# Tuning a minibinder against a Xanthomonas Hpt domain protein

The target is an Hpt domain-containing protein from Xanthomonas, possibly represented here by a single domain, and the binder is a 77-residue minibinder.

Target sequence: LDMLVNPLPSERLLQAVRRGLARGRYSVAPVGVLDIAASDWDETAALSALNGQQHHLNALRELFLAELPGTRDAVDSALQISDEQALRSHLHRLQASCGFVGAARLAGAVRLLRGDPHSRTARTQFHAAVAALLH

Starting binder sequence: SDFLDSVDGFLRMLLKLADPETAKLLAEGRRIAAKERPTEADYEELIRLIDRISARMPGVSDEPFENAKRNVREAAQ

A model of the two together, with the target as the first chain:
Amino acid sequence: LDMLVNPLPSERLLQAVRRGLARGRYSVAPVGVLDIAASDWDETAALSALNGQQHHLNALRELFLAELPGTRDAVDSALQISDEQALRSHLHRLQASCGFVGAARLAGAVRLLRGDPHSRTARTQFHAAVAALLH
Amino acid sequence: SDFLDSVDGFLRMLLKLADPETAKLLAEGRRIAAKERPTEADYEELIRLIDRISARMPGVSDEPFENAKRNVREAAQ
């Protein structure tokens, strides 16, 4: 489903997840905890989308992080009032942004939340991924 | 639609890199992507805008722009 919305960034994100697993050799996530192995940032995929322009990536990540608390709050509000259309819209926009800036862990958490918005696990992983970026 | 929401998310990110003239094209693309019921002409114009934006932003690779156009075409179906 997420491949239809933004397939190229998602495909590169999946490659980054595989590399993160190799790099984190002491921790292998079981099936069903999809994005534990994904890094907070995937430099390779994000730089490829920007033709290697590091200063562009830095600028996009800075603005992405500045906006992320507001986006998190919008997602939380949509969940609280059961506005499924707003939720879907927010998550699709966020998914595209994550792919572009290489926010691999958050992208995976967004996919889980899109697939099952009422899952306590999906909501917890979403908030954890956001917190990891905002630390 | 979900596809146009993804296009909008992409165009929003590009606004942060754009010069003022390119930002005008991005804003128009976002206006179209935000329409509740886009017409066939709207989808065609959005494709043309994405091509014009791509030509003005050589620092972004072709692949994200081609992906955005695929999403517009999916939304049009």

The site is mostly helical. Target residues A49, L60, A96 and F100 offer a nonpolar surface, while R88, S89, H92 and R93 form a polar, positively charged stretch. The binder lays helix 1 across both regions, and a loop and the start of helix 4 meet target A49, N51 and F100.

All structures and outcomes here come from computed predictions and comparisons between them, not from measurements. Each trial makes a mutation in the baseline, the best binder so far, and is judged against it.

## Trial 1: S6Y

S6Y, in helix 1, is predicted to be helpful. The serine only grazes target H92 and A96, whereas tyrosine rests against A96. The larger ring probably covers surface that serine cannot reach. Y6 joins the baseline.

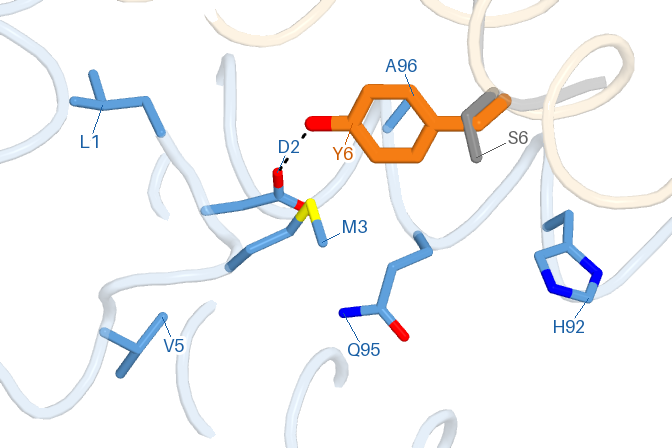
S6Y near target H92, Q95 and A96, with the old side chain in gray, the new one in orange and target residues in blue. Each close-up shows one of several predicted models, with close polar atoms joined by dashes; only those that persist from model to model count as bonds in the text.

## Trial 2: L17H

L17H, farther along helix 1, is predicted to be very harmful. Leucine lies against target H56 and L60, and with histidine the binder has no reliable placement. A polar ring seems a poor substitute for this nonpolar contact, and L17 stays.

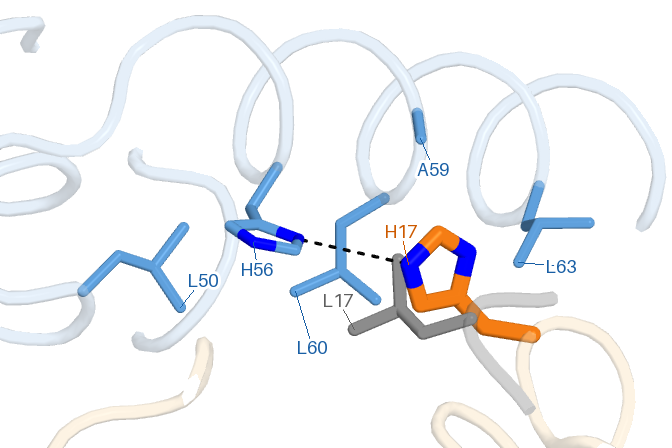
L17H with target L50, H56, A59, L60 and L63.

## Trial 3: V60F

The loop mutation V60F is predicted to do great harm. Valine touches target F100, but the variant yields no trustworthy complex. Although aromatic rings often pair well, there may be room here only for a compact side chain. The baseline keeps V60.

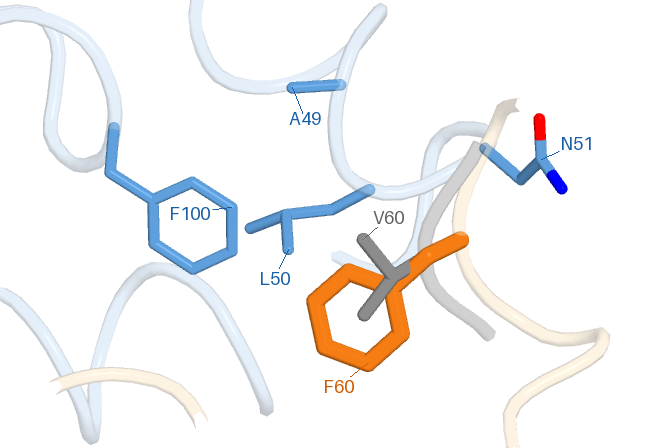
V60F beside target A49, L50, N51 and F100.

## Trial 4: D5N

In helix 1, D5N is predicted to be harmful. Aspartate forms a hydrogen bond to target S89 and a salt bridge with R93. Neutral asparagine still touches S89 but loses that hydrogen bond, and it offers R93 a hydrogen bond in place of the charge pair. Either change could account for the cost, and D5 remains.

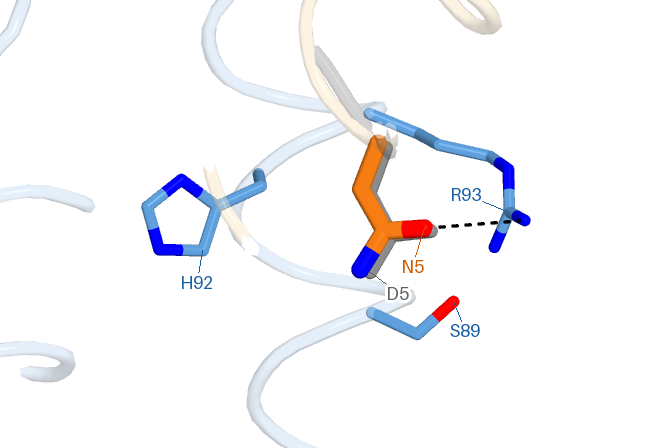
D5N with target S89, H92 and R93.

## Trial 5: E63L

E63L, in helix 4, is predicted to be harmless, with no real gain. Neither the baseline's glutamate nor the new leucine holds a consistent contact with the target, which may be why removing the charge matters so little. The mutation is not carried forward.

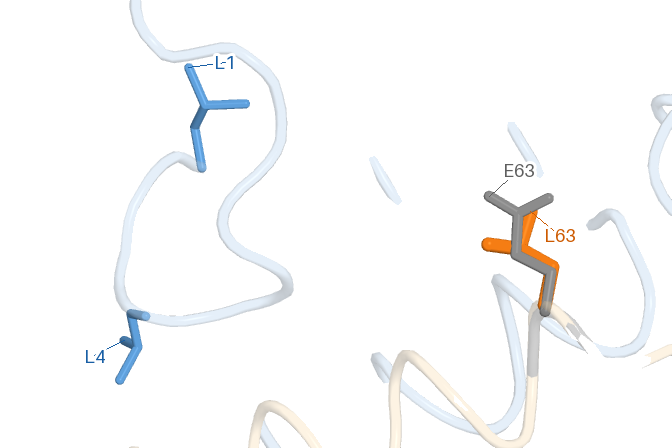
E63L near target L1 and L4.

## Trial 6: L17V

The prediction for L17V is that it is very harmful. Where leucine meets target H56 and L60, valine leaves the binding arrangement uncertain. Valine is also nonpolar but is shorter and branches nearer the backbone, so reach and shape appear to matter too. L17 is retained.

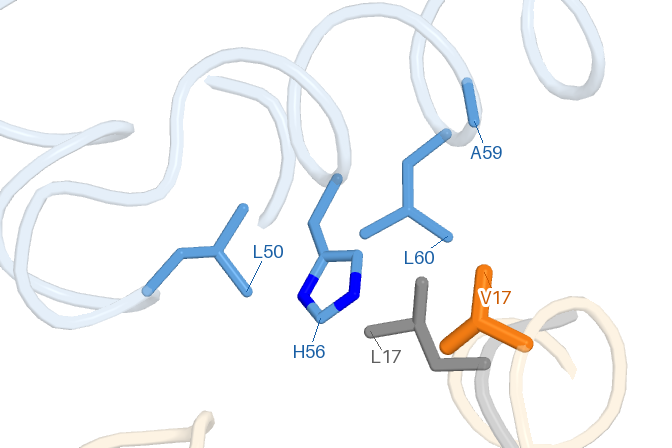
L17V with target L50, H56, A59 and L60.

## Trial 7: D8E

Lengthening a helix 1 acid with D8E is predicted to be harmful. Both side chains form a salt bridge with target R93, so the contacts do not explain the difference. D8 stays.

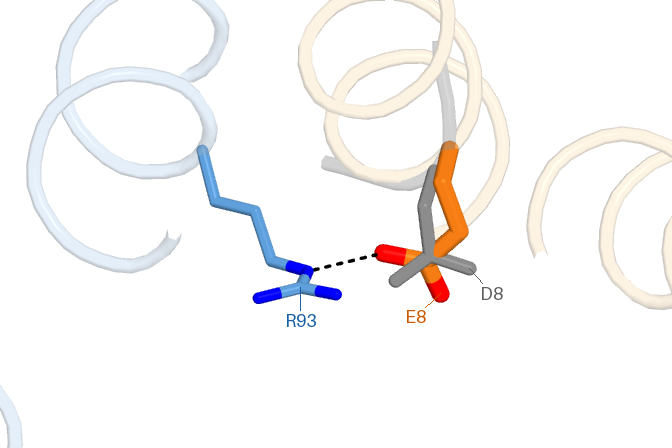
D8E beside target R93.

## Trial 8: L14W

L14W is predicted to be severely harmful. This helix 1 leucine sits against target F100, and with tryptophan no dependable bound structure emerges. The bulky ring may crowd the interface or disturb the binder's own packing. The baseline is unchanged.

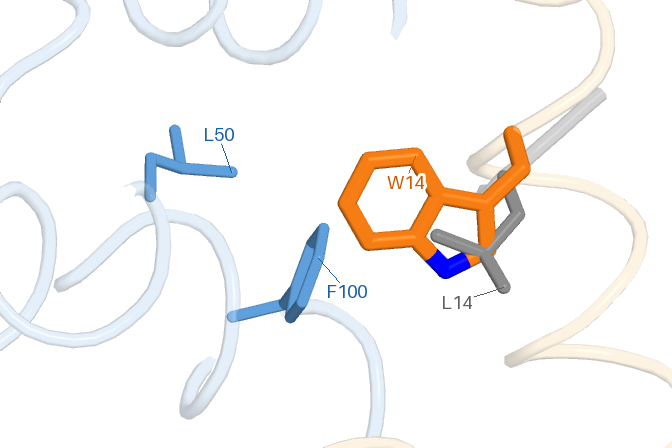
L14W with target L50 and F100.

## Trial 9: M13I

M13I, in helix 1, comes out as harmful in the prediction. Methionine spans target L60, S97 and F100, while isoleucine keeps S97 and F100 but loses L60. A backbone hydrogen bond appears between binder G59 and target Q53, without rescuing the result. A long, flexible chain seems better suited to this surface, and M13 is kept.

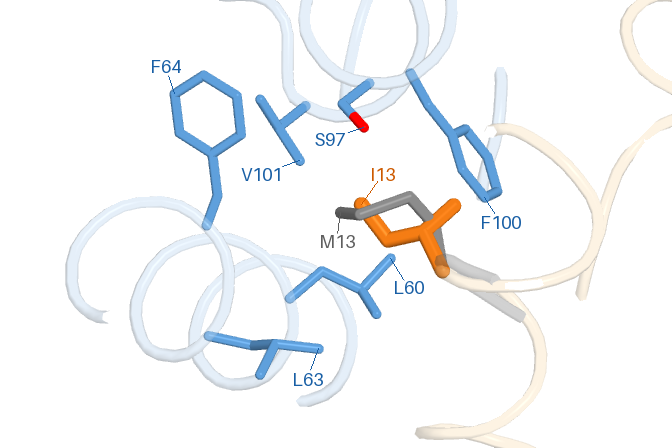
M13I among target L60, F64, S97 and F100.

## Trial 10: D5E

D5E is predicted to be very harmful. Glutamate preserves the salt bridge to target R93 and still touches S89, but gives up the S89 hydrogen bond and the close fit against R93. Elsewhere, binder Y6 gains contact with target H92, binder M13 reaches target V101, and binder R12 comes near the similarly charged target R93.

That repulsion and the lost hydrogen bond plausibly outweigh the added packing. Charge alone is not enough at position 5, which remains aspartate.

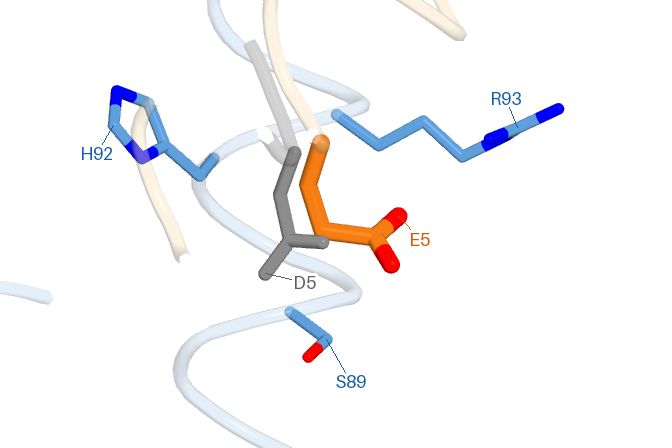
D5E with target S89, H92 and R93.

## Trial 11: D2T

At the start of helix 1, D2T is predicted to be helpful. Threonine lies against target R88 and H92, as aspartate does, but has no salt bridge to R88. The contacts give no clear reason for the gain, though they suggest that this charge pair is dispensable. The baseline now carries D2T/S6Y.

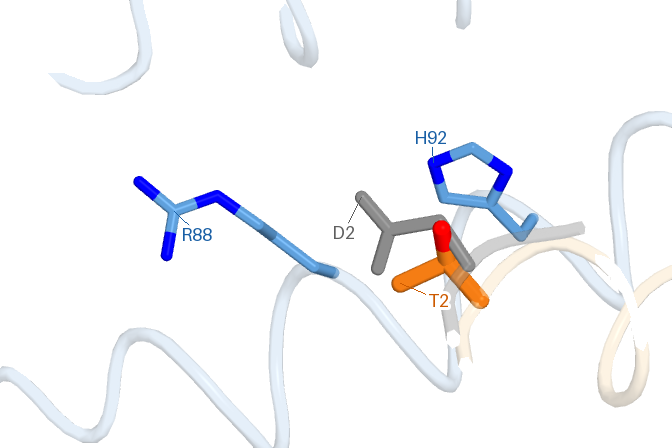
D2T beside target R88 and H92.

## Trial 12: S61F

S61F, in the loop, is predicted to be highly harmful. Serine nestles against target A49 and hydrogen-bonds to the backbone of S48 and A49, while its own backbone also pairs with that of A49. The phenylalanine variant cannot be placed with confidence. It lacks the hydroxyl, and its bulk probably prevents such a close approach. S61 stays.

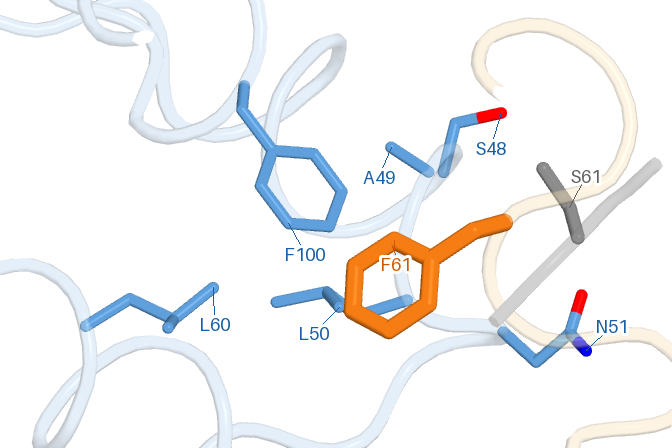
S61F, overlaid on the baseline's pose, with target S48, A49, N51 and F100.

## Trial 13: G59T

G59T, in the same loop, is predicted to be harmless, leaving the design about level. Glycine's backbone hydrogen bond to target Q53 gives way to threonine resting against that residue, apparently an even trade. The baseline keeps G59.

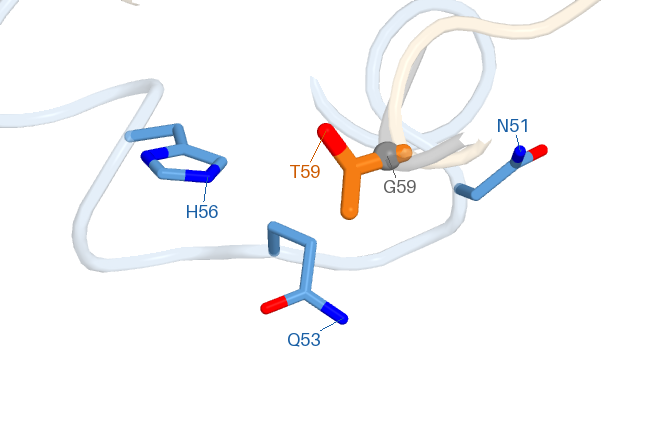
G59T near target N51, Q53 and H56.

## Trial 14: L17A

Trimming the side chain with L17A is predicted to be very harmful. Alanine removes most of the group that meets target H56 and L60, and no convincing complex results. Together with histidine and valine, it suggests that this spot needs leucine's combination of size, shape and nonpolar character. L17 remains.

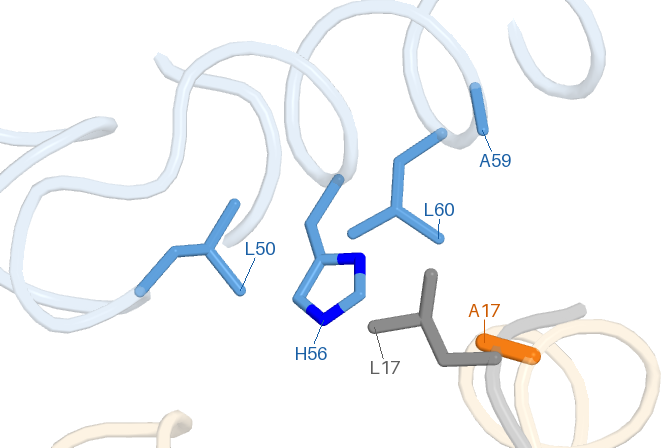
L17A, overlaid on the baseline's pose, with target L50, H56, A59 and L60.

## Trial 15: D5P

D5P is predicted to be harmful. Proline touches target S89 and H92 but provides neither the hydrogen bond to S89 nor the salt bridge to R93, and binder T2 loses its contact with target H92. Asparagine, glutamate and proline all forfeit the S89 hydrogen bond, making it a likely part of aspartate's advantage. D5 is retained.

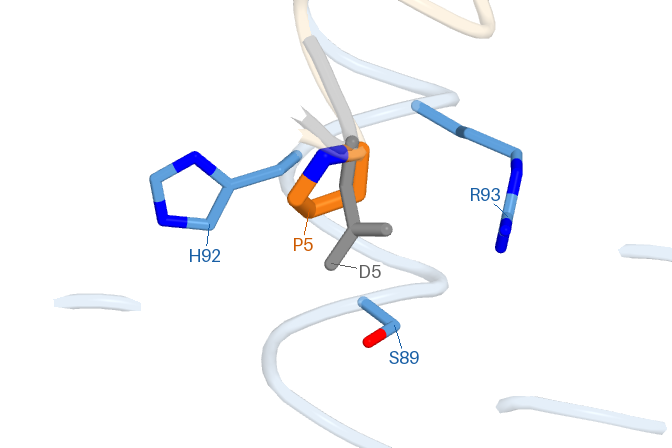
D5P with target S89, H92 and R93.

## Trial 16: G9Y

In the middle of helix 1, G9Y is predicted to be strongly harmful. Glycine only brushes target R93, A96 and S97, and with tyrosine the binder's position becomes uncertain. A large, rigid ring may not fit between the helices. The mutation is dropped.

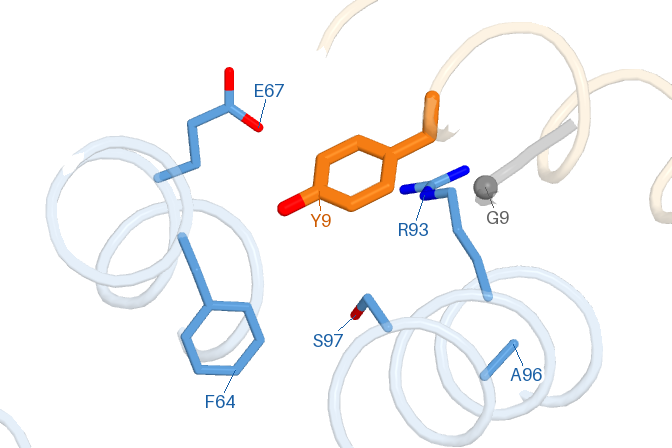
G9Y among target F64, E67, R93, A96 and S97.

## Trial 17: G9E

G9E is predicted to be very helpful. Where glycine hardly reaches the target, glutamate lies along R93 and A96 and forms a salt bridge with R93. It also approaches the negative target E67, but the new packing and charge pairing appear to outweigh that repulsion. Its slim, flexible chain may fit where tyrosine does not. The baseline becomes D2T/S6Y/G9E.

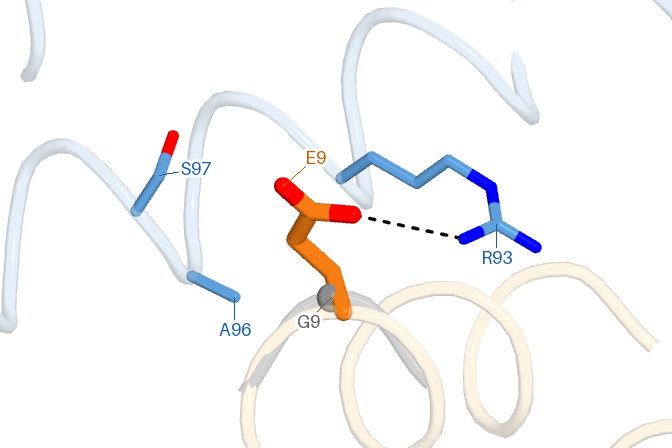
G9E with target R93, A96 and S97.

## Trial 18: E9D

Shortening that acid with E9D is predicted to be very harmful. Aspartate still touches target R93 and gains a hydrogen bond to S97, but loses the R93 salt bridge and the A96 contact. Binder Y6 also parts from target Q95, and binder G59 loses its backbone hydrogen bond to target Q53. Glutamate's extra carbon probably puts the charge where it can pair, and E9 stays.

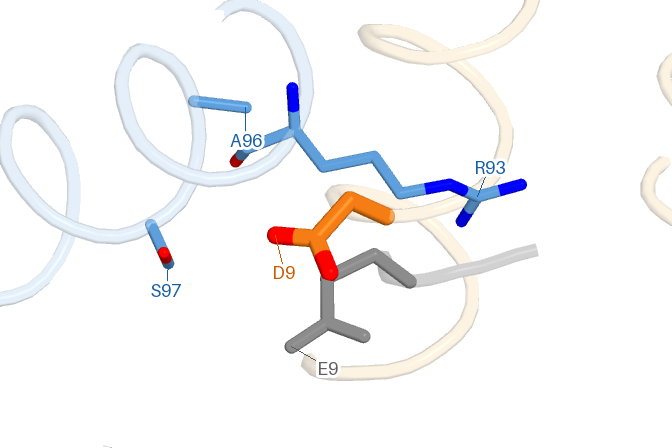
E9D beside target R93, A96 and S97.

## Trial 19: E9P

E9P is predicted to be severely harmful. It removes the side chain that pairs with target R93 and covers A96, and the variant has no credible bound arrangement. Proline may also distort helix 1, since it cannot donate a backbone hydrogen bond. The baseline keeps E9.

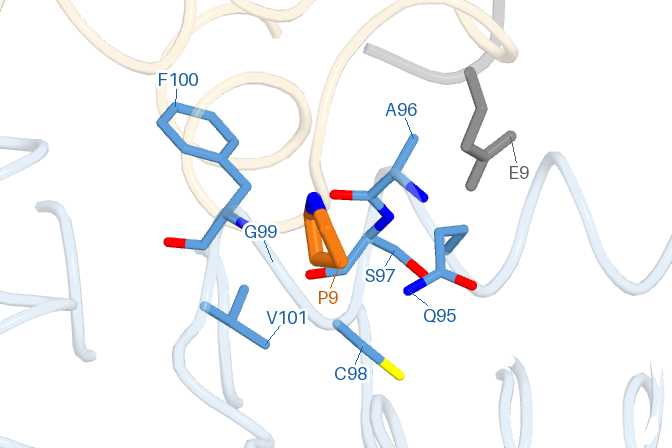
E9P, overlaid on the baseline's pose, with target Q95, A96, S97 and F100.

## The resulting design

The best design is D2T/S6Y/G9E. It is predicted to be far better than the starting binder, and its interface is modelled with confidence.

Final binder sequence: STFLDYVDEFLRMLLKLADPETAKLLAEGRRIAAKERPTEADYEELIRLIDRISARMPGVSDEPFENAKRNVREAAQ

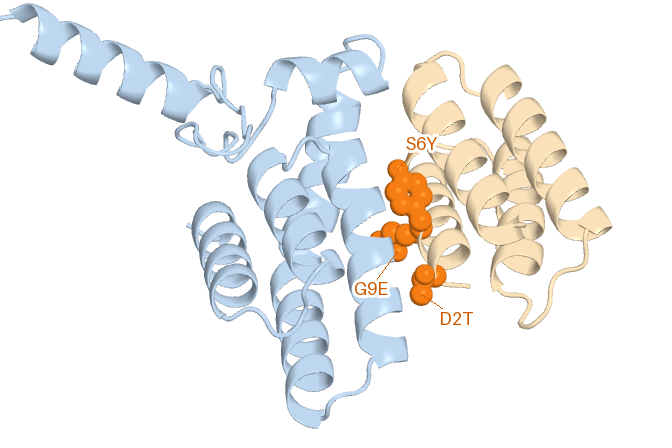
The whole final complex, with the target in pale blue, the binder in pale orange and the D2T/S6Y/G9E side chains as orange spheres.

## What this target wants from a binder

The predictions favor acids of particular lengths around target R93: aspartate at binder positions 5 and 8, and glutamate at 9. Binder D5 also hydrogen-bonds to target S89, and E9 covers target A96. Exchanging one acid for the other is harmful at each position, as are asparagine at 5, tyrosine at 9 and proline at 5 or 9. Nearby, tyrosine is favored over serine at binder position 6, against target Q95 and A96, and threonine over aspartate at 2, against target R88 and H92.

On the surface around target L60 and F100, the predictions favor closely fitted nonpolar side chains: methionine at binder position 13, leucine at 14 and 17, and valine at 60. Binder F10 and P64 also meet target F100 but are untested. Large aromatics at 14 or 60, isoleucine at 13, and shorter or polar residues at 17 are disfavored.

Binder positions 59 and 63 tolerate the mutations tried, without benefit. At position 61, the predictions favor a small serine that can hydrogen-bond to the backbone of target S48 and A49, and they argue against a bulky ring.